Client: The target is a DUF6894 domain-containing protein from Rhodopseudomonas.

Target sequence: MPLYFFTVSNADRTNTDHDGIDLPDLESAWIEATKSTGELLREINHAVAPGAVLRMDVTDDTRKPLLSLRVIAEQHE

Starting minibinder: PPKRLTVEVEPDEFVEDEEDGRPRRRRRIIITVDVSPDGYRVKIKTEGDANVDFSPDLIEAVIEFARAYLAQ

Predicted starting complex, target first:
Amino acid sequence: MPLYFFTVSNADRTNTDHDGIDLPDLESAWIEATKSTGELLREINHAVAPGAVLRMDVTDDTRKPLLSLRVIAEQHE
Amino acid sequence: PPKRLTVEVEPDEFVEDEEDGRPRRRRRIIITVDVSPDGYRVKIKTEGDANVDFSPDLIEAVIEFARAYLAQ
């Protein structure tokens, strides 16, 4: 089962890497990336300023980019 | 004036270009969630191959995030 590696960035801070996740295919990695984004949003909901909230990049063990996800927030008056 | 928050989630999928081996975007989804005191609105736009499933919990998490932010 392939390993997928998830890298998360917010603001100027370096993210925490996972040891990789065994997933059957890229579609499963896509679902996991969107799930992990939701979990992260619940963890940081009070510290976020408008703008770039977080970025998630997914690679396989060759380190080629497979998925990239960005969350961007804009407040309106 | 009532405050509202727009949150965009933009997942991109890449594949390797056969000619030069560089990453090229295969498909992109733009999920836009507008949250205000009156409720919320979700818009999903896709580019490229549109048959993509994503976690249904993501949209709920975005709405909760926006509501918590606006309640401050």
């Amino acid at each position: 089962m392939p390993l997928y590696f998830f890298t998360v960035s917010n603001a100027d801070r370096t993210n925490t890497d996972h040891d990789g996740i065994d997933l059957p295919d890229l579609e499963s990695a896509w679902i996991e990336a969107t799930k992990s984004t939701g979990e992260l949003l619940r963890e940081i909901n009070h510290a976020v300023a408008p703008g770039a909230v977080l970025r998630m990049d997914v690679t396989d063990d060759t380190r080629k980019p497979l998925l990239s996800l960005r969350v961007i927030a804009e407040q309106h008056e | 004036p009532p405050k509202r928050l727009t949150v965009e989630v933009e997942p991109d999928e890449f594949v390797e270009d056969e000619e030069d081996g560089r990453p090229r975007r295969r498909r992109r989804i733009i999920i836009t969630v507008d949250v205000s005191p009156d409720g919320y609105r979700v818009k999903i736009k896709t580019e490229g191959d549109a048959n993509v499933d994503f976690s249904p919990d993501l949209i709920e998490a975005v709405i909760e995030f926006a509501r918590a932010y606006l309640a401050q």

Consultant: Every structure and every effect on binding here is a computed prediction, not a measurement.

Client: Were the binder to carry V9->L + E10->N + E13->N + D57->E, how would it fare?

Consultant: Likely worse than the starting design, which remains the incumbent. Binder N10 keeps its backbone pairing with target R70 but loses the salt bridge, and E57 gives up the bridge to target R42. Positions 9 and 13 also let go of target V71, L26, W30 and L67. No single edit can be blamed.

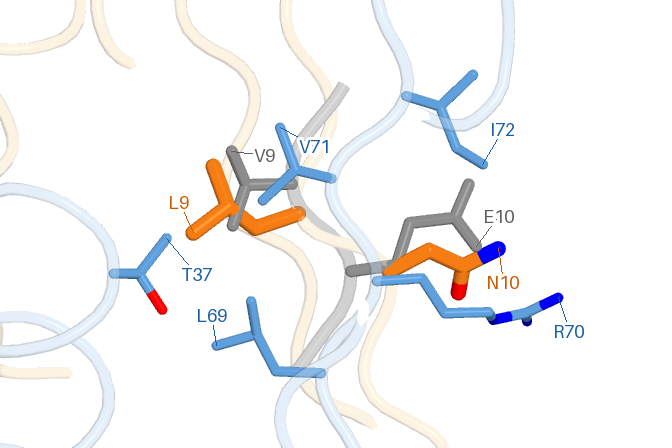
V9->L and E10->N near target L69, R70 and V71, with old side chains gray, new ones orange and target residues blue. These views use one predicted model apiece and draw its polar contacts as dashes; a bond that most other predictions lack is treated as absent in the text.

Client: Is the E8->Y + F65->R variant a stronger binder than the incumbent?

Consultant: No, it is predicted to be equivalent, so neither edit is kept. Binder Y8 still pairs with target I72 and adds contact with E74. Binder R65 retains target L41 and trades V53 for V48, its long hydrocarbon stem perhaps standing in for the ring.

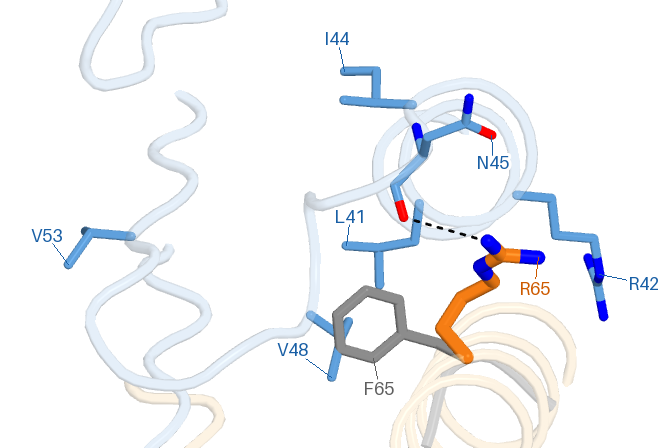
F65->R beside target L41, V48 and V53.

Client: If we swap in F65->M, does the binder hold on any differently?

Consultant: Not really; the modelled hold is the same, and F65 stays. Methionine still lies against target L41, exchanging V53 for N45 and V48. This helix position apparently accepts long side chains without a ring.

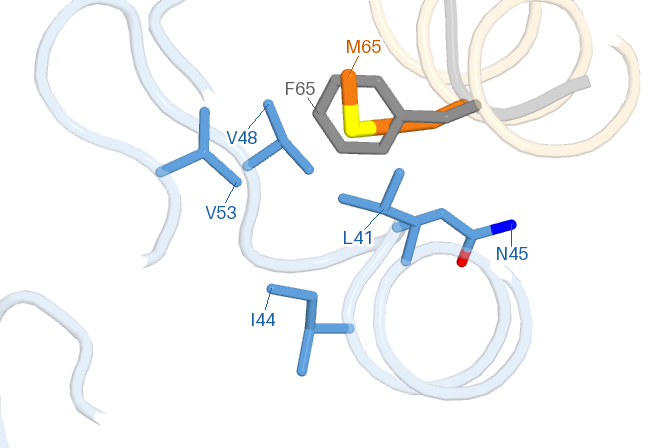
F65->M beside target L41, N45 and V48.

Client: How would E64->A + Y69->L fare?

Consultant: Likely worse than the incumbent. Alanine removes the salt bridge to target R42, while leucine loses tyrosine's contact with target P50 and its hydrogen bond to Q75. Either loss could loosen the binder's helix.

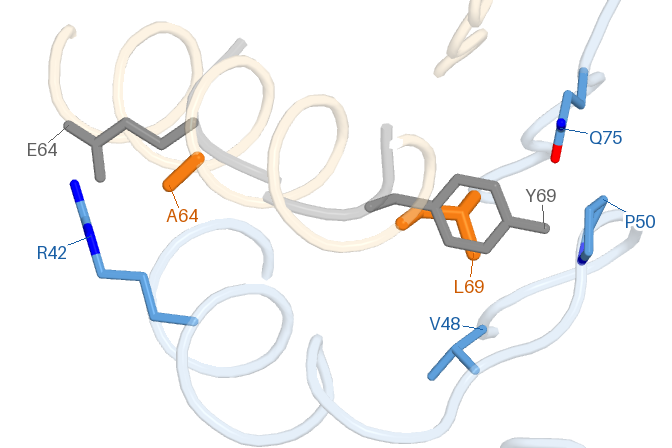
E64->A and Y69->L near target R42, P50 and Q75.

Client: Is F54->L a stronger binder?

Consultant: Yes, it is predicted to be stronger and becomes the incumbent. This loop residue moves from target T34 to W30, whose broad indole ring may suit leucine. That apparently outweighs binder Y69 losing contact with target P50.

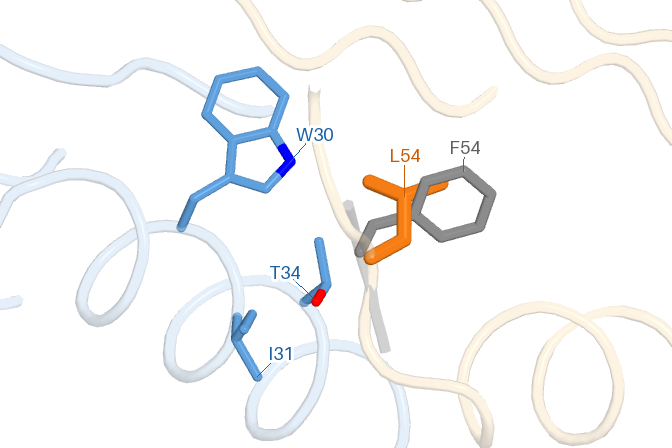
F54->L beside target W30 and T34.

Client: Does L58->F change the hold?

Consultant: Yes, the predicted hold is far weaker. The ring keeps leucine's contacts with target T34 and T37 and adds G38, but the binder's first strand loses contacts with target Q75, V71 and W30. In this pose, extra bulk on the helix may disturb the strand's fit.

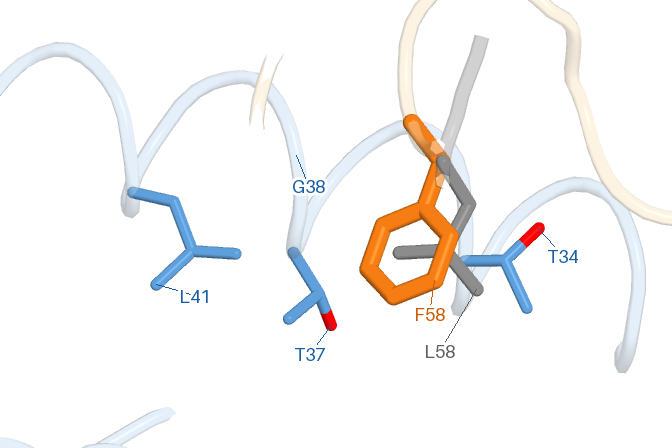
L58->F against target T34, T37 and G38.

Client: How would the binder fare with K3->M + L5->F + E8->R + L58->Q?

Consultant: Likely far worse. In the incumbent, L5 rests on target A73 and Q75, and L58 on target T34 and T37. The variant cannot be placed reliably, so there are no new contacts to explain the drop.

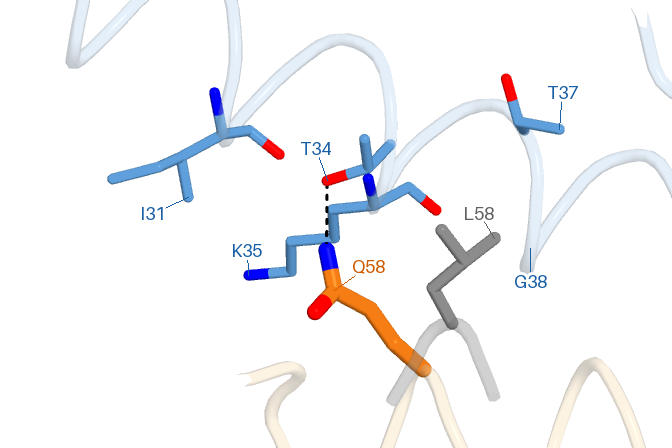
L58->Q near target T34, T37 and G38.

Client: Is T6->V + E10->D + D12->N + S55->P stronger?

Consultant: No, it is predicted to be far weaker, with no dependable placement. The original strand residues pair with target E74, R70 and S68, and binder S55 makes a backbone hydrogen bond to target T34. Proline lacks an amide hydrogen and could disrupt that bond, but this trial cannot separate the causes.

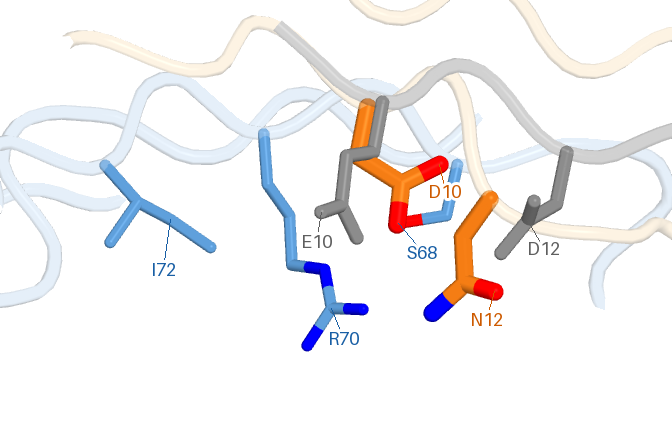
E10->D and D12->N near target S68 and R70.

Client: Does E10->D alone alter the hold?

Consultant: Yes, the binder is expected to lose much of its hold. Glutamate offers target R70 both backbone pairing and a salt bridge, whereas aspartate leaves the pose uncertain. Despite its matching charge, it is shorter and less suited to strands, which may matter in this alignment.

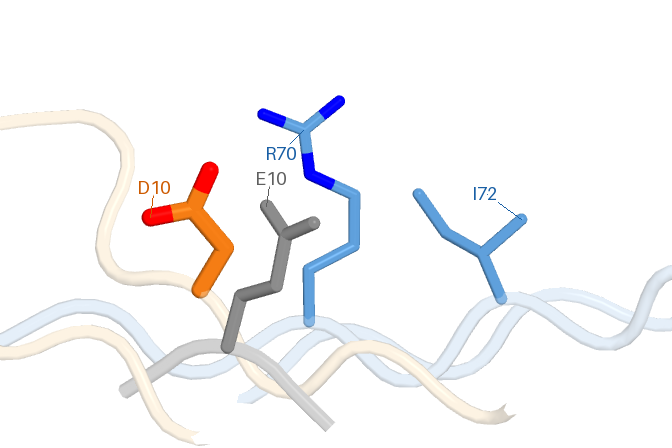
E10->D beside target R70 and I72.

Client: Were the binder to carry P11->M + D12->N, how would it compare?

Consultant: Likely better, and both edits join the incumbent. Binder M11 touches target W30 and L69 as proline does, but may allow a more regular strand. Binder N12 keeps the backbone pairing with target S68 and adds a hydrogen bond to it. Either edit could be responsible.

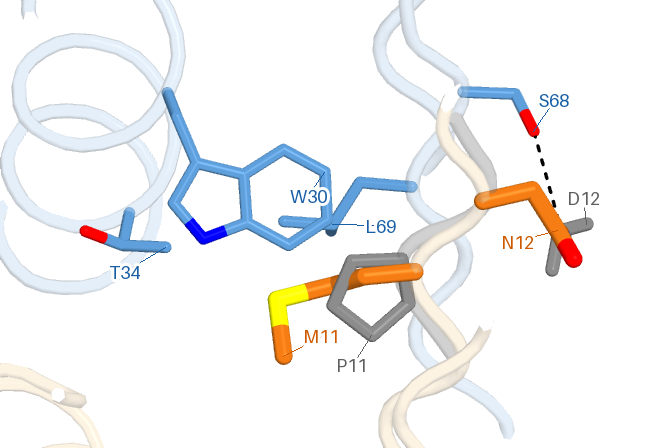
P11->M and D12->N near target W30, S68 and L69.

Client: Is L5->I + E8->A + E10->L + F14->Y stronger?

Consultant: No, it is computed to be equivalent and is set aside. Binder I5 only grazes the target, while A8, L10 and Y14 preserve their backbone pairing. L10 trades the salt bridge with target R70 for contact with I72, suggesting that this bridge is replaceable.

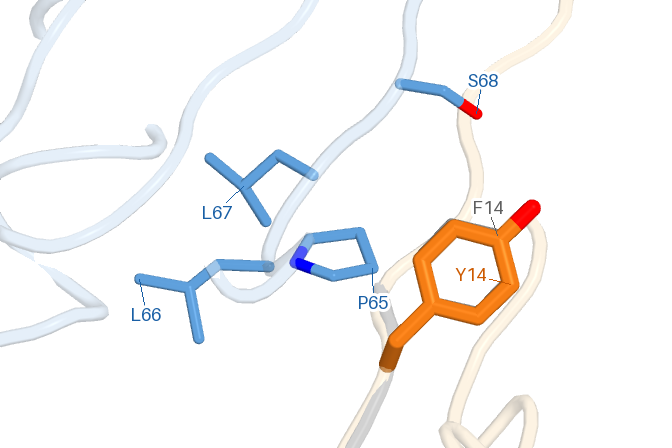
F14->Y beside target P65, L66 and L67.

Client: If we swap in P1->S + P2->N + E10->D + L58->F, does the hold change?

Consultant: Yes, it is predicted to hold on better, making this the incumbent. The binder's strand slides by two residues: N2 replaces R4 opposite target H76, R4 pairs with target E74, and D10 pairs with target S68. Binder E8 takes over target R70, while F58 retains target T34 and T37. E10->D and L58->F each fare badly alone in earlier backgrounds, so the new alignment may be what accommodates them.

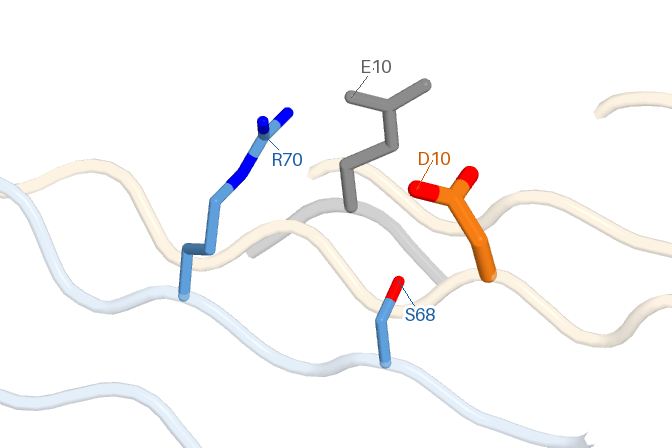
E10->D near target S68 and R70, with the old binder laid onto the new pose.

Client: How would F14->Y + Y69->F fare?

Consultant: Likely on par, leaving the incumbent unchanged. Binder Y14 keeps target K64 and L66 but loses P65. Binder F69 drops the hydrogen bond to target E74's backbone yet still contacts V48, A73 and E74, so the ring may matter more than the hydroxyl.

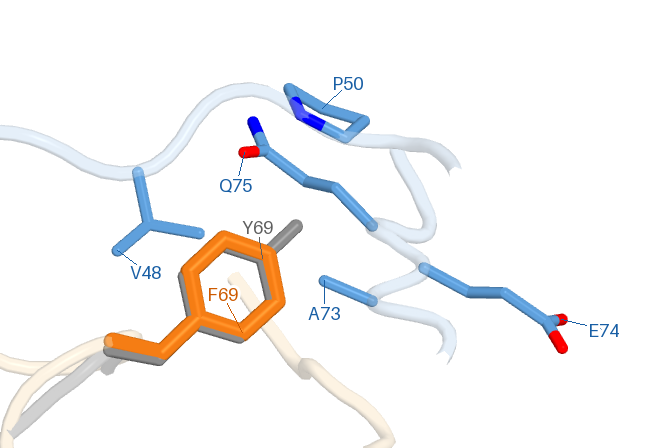
Y69->F among target V48, A73 and E74.

Client: Is K3->E + N12->S + F14->W + D53->W stronger?

Consultant: No, predicted binding is equivalent, and the incumbent stays. The strand slips back, with binder R4 opposite target H76 and binder S12 opposite target S68. Binder W14 pairs with target L66, and W53 leaves target W30 for E27 and I31. Both alignments appear workable.

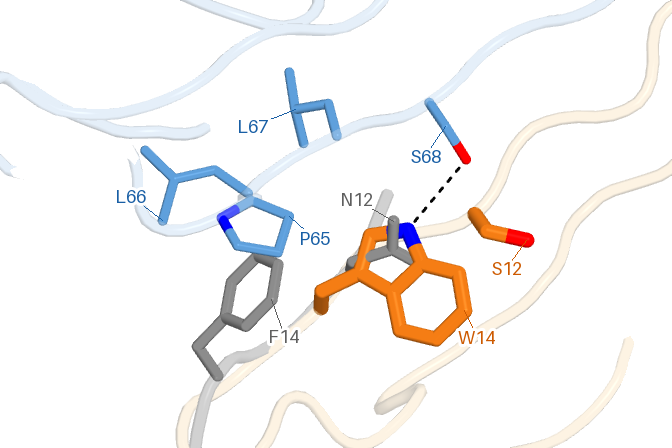
N12->S and F14->W near target L66 and S68, with the old binder laid onto the new pose.

Client: Does K3->Y + L54->F + E60->D + F65->Q hold on any differently?

Consultant: Yes, its modelled hold drops sharply. Binder F65 sits among target L41, I44, V48 and V53, whereas glutamine retains only L41. A polar amide may cover this greasy patch poorly, though the other edits could contribute, and binder D57 also loses its bonds to target R42.

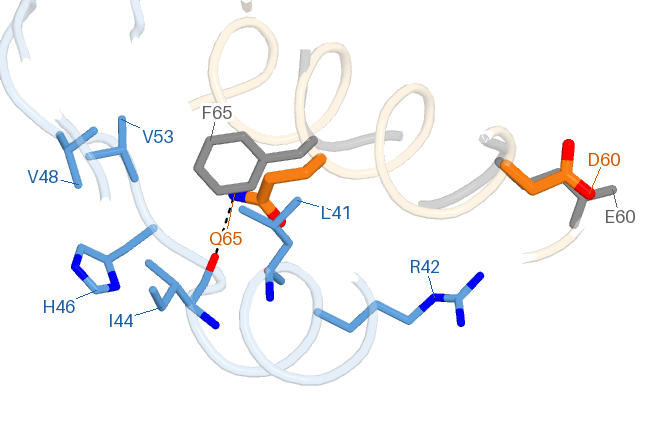
F65->Q and E60->D near target L41, R42, I44 and V48.

Client: How would N2->M + D10->G + F14->L + E60->I compare?

Consultant: Likely far worse. Binder positions 2 and 10 lose their backbone pairing with target H76 and S68, and L14 keeps target L66 but not K64 or P65. Glycine's flexibility may help the strand fray, though it is not tested alone.

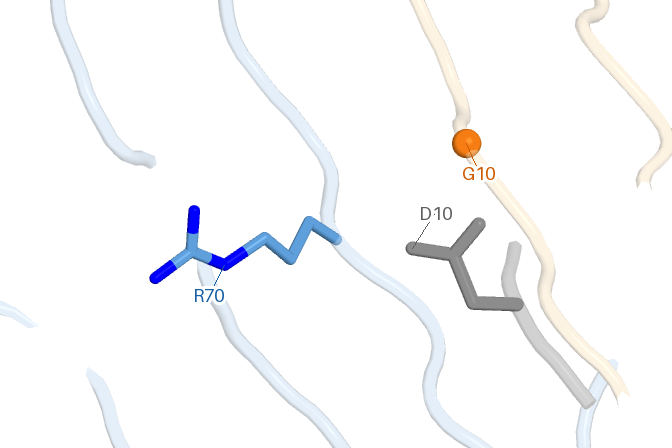
D10->G near target R70, with the old binder laid onto the new pose.

Client: Is V7->L + L54->T + E60->D + F65->Y stronger?

Consultant: No, it is expected to be weaker. Binder L7 loses target L69, and Y65 loses target V48. Binder T54 gains contact with target T34, perhaps too little to offset the thinner hydrophobic coverage.

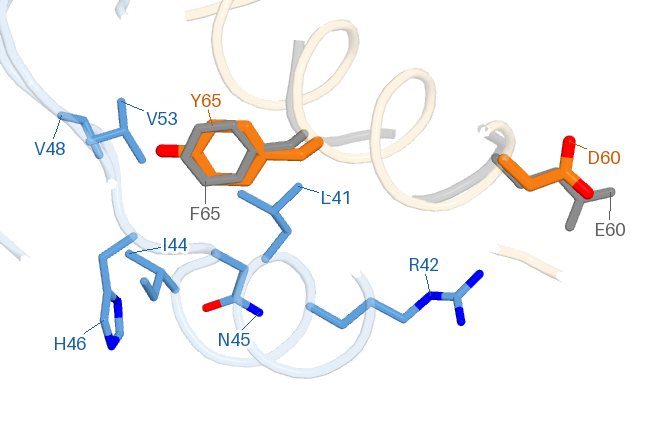
F65->Y and E60->D near target L41, R42 and V48.

Client: Does swapping in R26->H change the hold?

Consultant: Not really; the prediction is much the same, so R26 stays. Histidine gives up the salt bridge with target E27 and finds no lasting partner, suggesting that this bridge adds little.

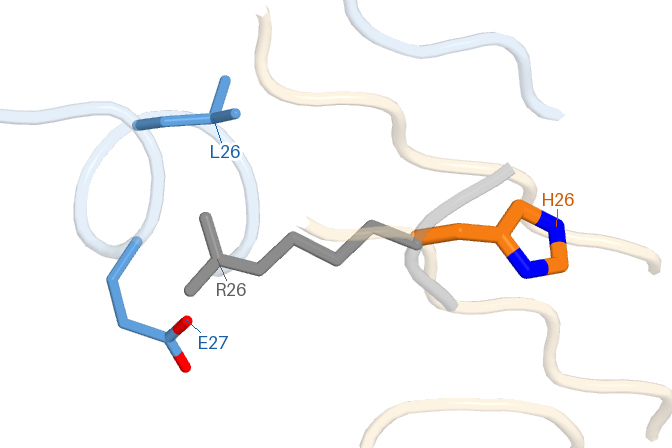
R26->H beside target L26 and E27.

Client: Were the binder to carry E60->P, how would it fare?

Consultant: Likely on par, so the edit is not kept. Both residues merely brush target R42. Proline often disrupts helices, but may be tolerated this near the helix's start.

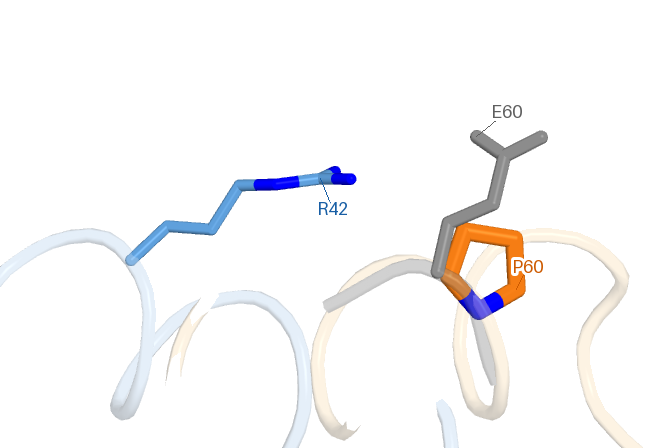
E60->P beside target R42.

Client: Which design comes out best?

Consultant: The one carrying P1->S + P2->N + E10->D + P11->M + D12->N + F54->L + L58->F. It is predicted to bind far better than the start, with a confidently modelled interface.

Final sequence: SNKRLTVEVDMNEFVEDEEDGRPRRRRRIIITVDVSPDGYRVKIKTEGDANVDLSPDFIEAVIEFARAYLAQ

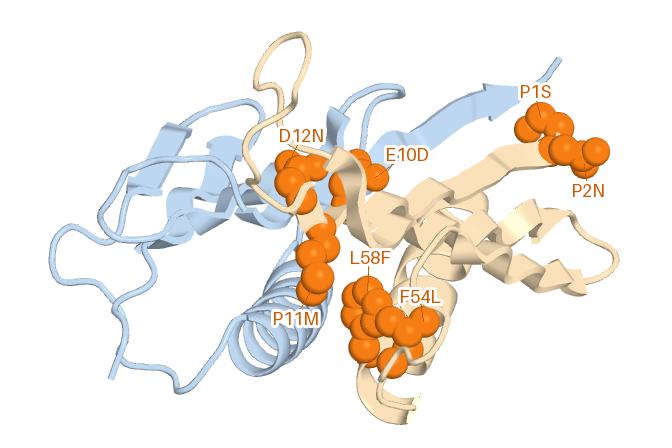
The final complex, with the target pale blue, the binder pale orange and side chains that differ from the start as orange spheres.

Client: What does this target want from a binder?

Consultant: The predictions favor a strand paired along target L66 to H76 through the backbones of binder positions 2, 4, 6, 8, 10 and 12. Between these, hydrophobic L5, V7, V9 and M11 cover target A73, V71, L69, L67 and W30.

On the binder's helix, they favor a hydrophobic residue at 58 that fits the pose, a large, preferably nonpolar one at 65 against target L41, and probably a ring at 69. Acids at 57 and 64 meet target R42. In the binder's loop, leucine is preferred to phenylalanine at 54.

They argue against breaking the strand pairing and, less certainly, against glutamine at 58 or 65. Binder D10 and F58 are best avoided as isolated edits, since their value appears to depend on how the strand lines up.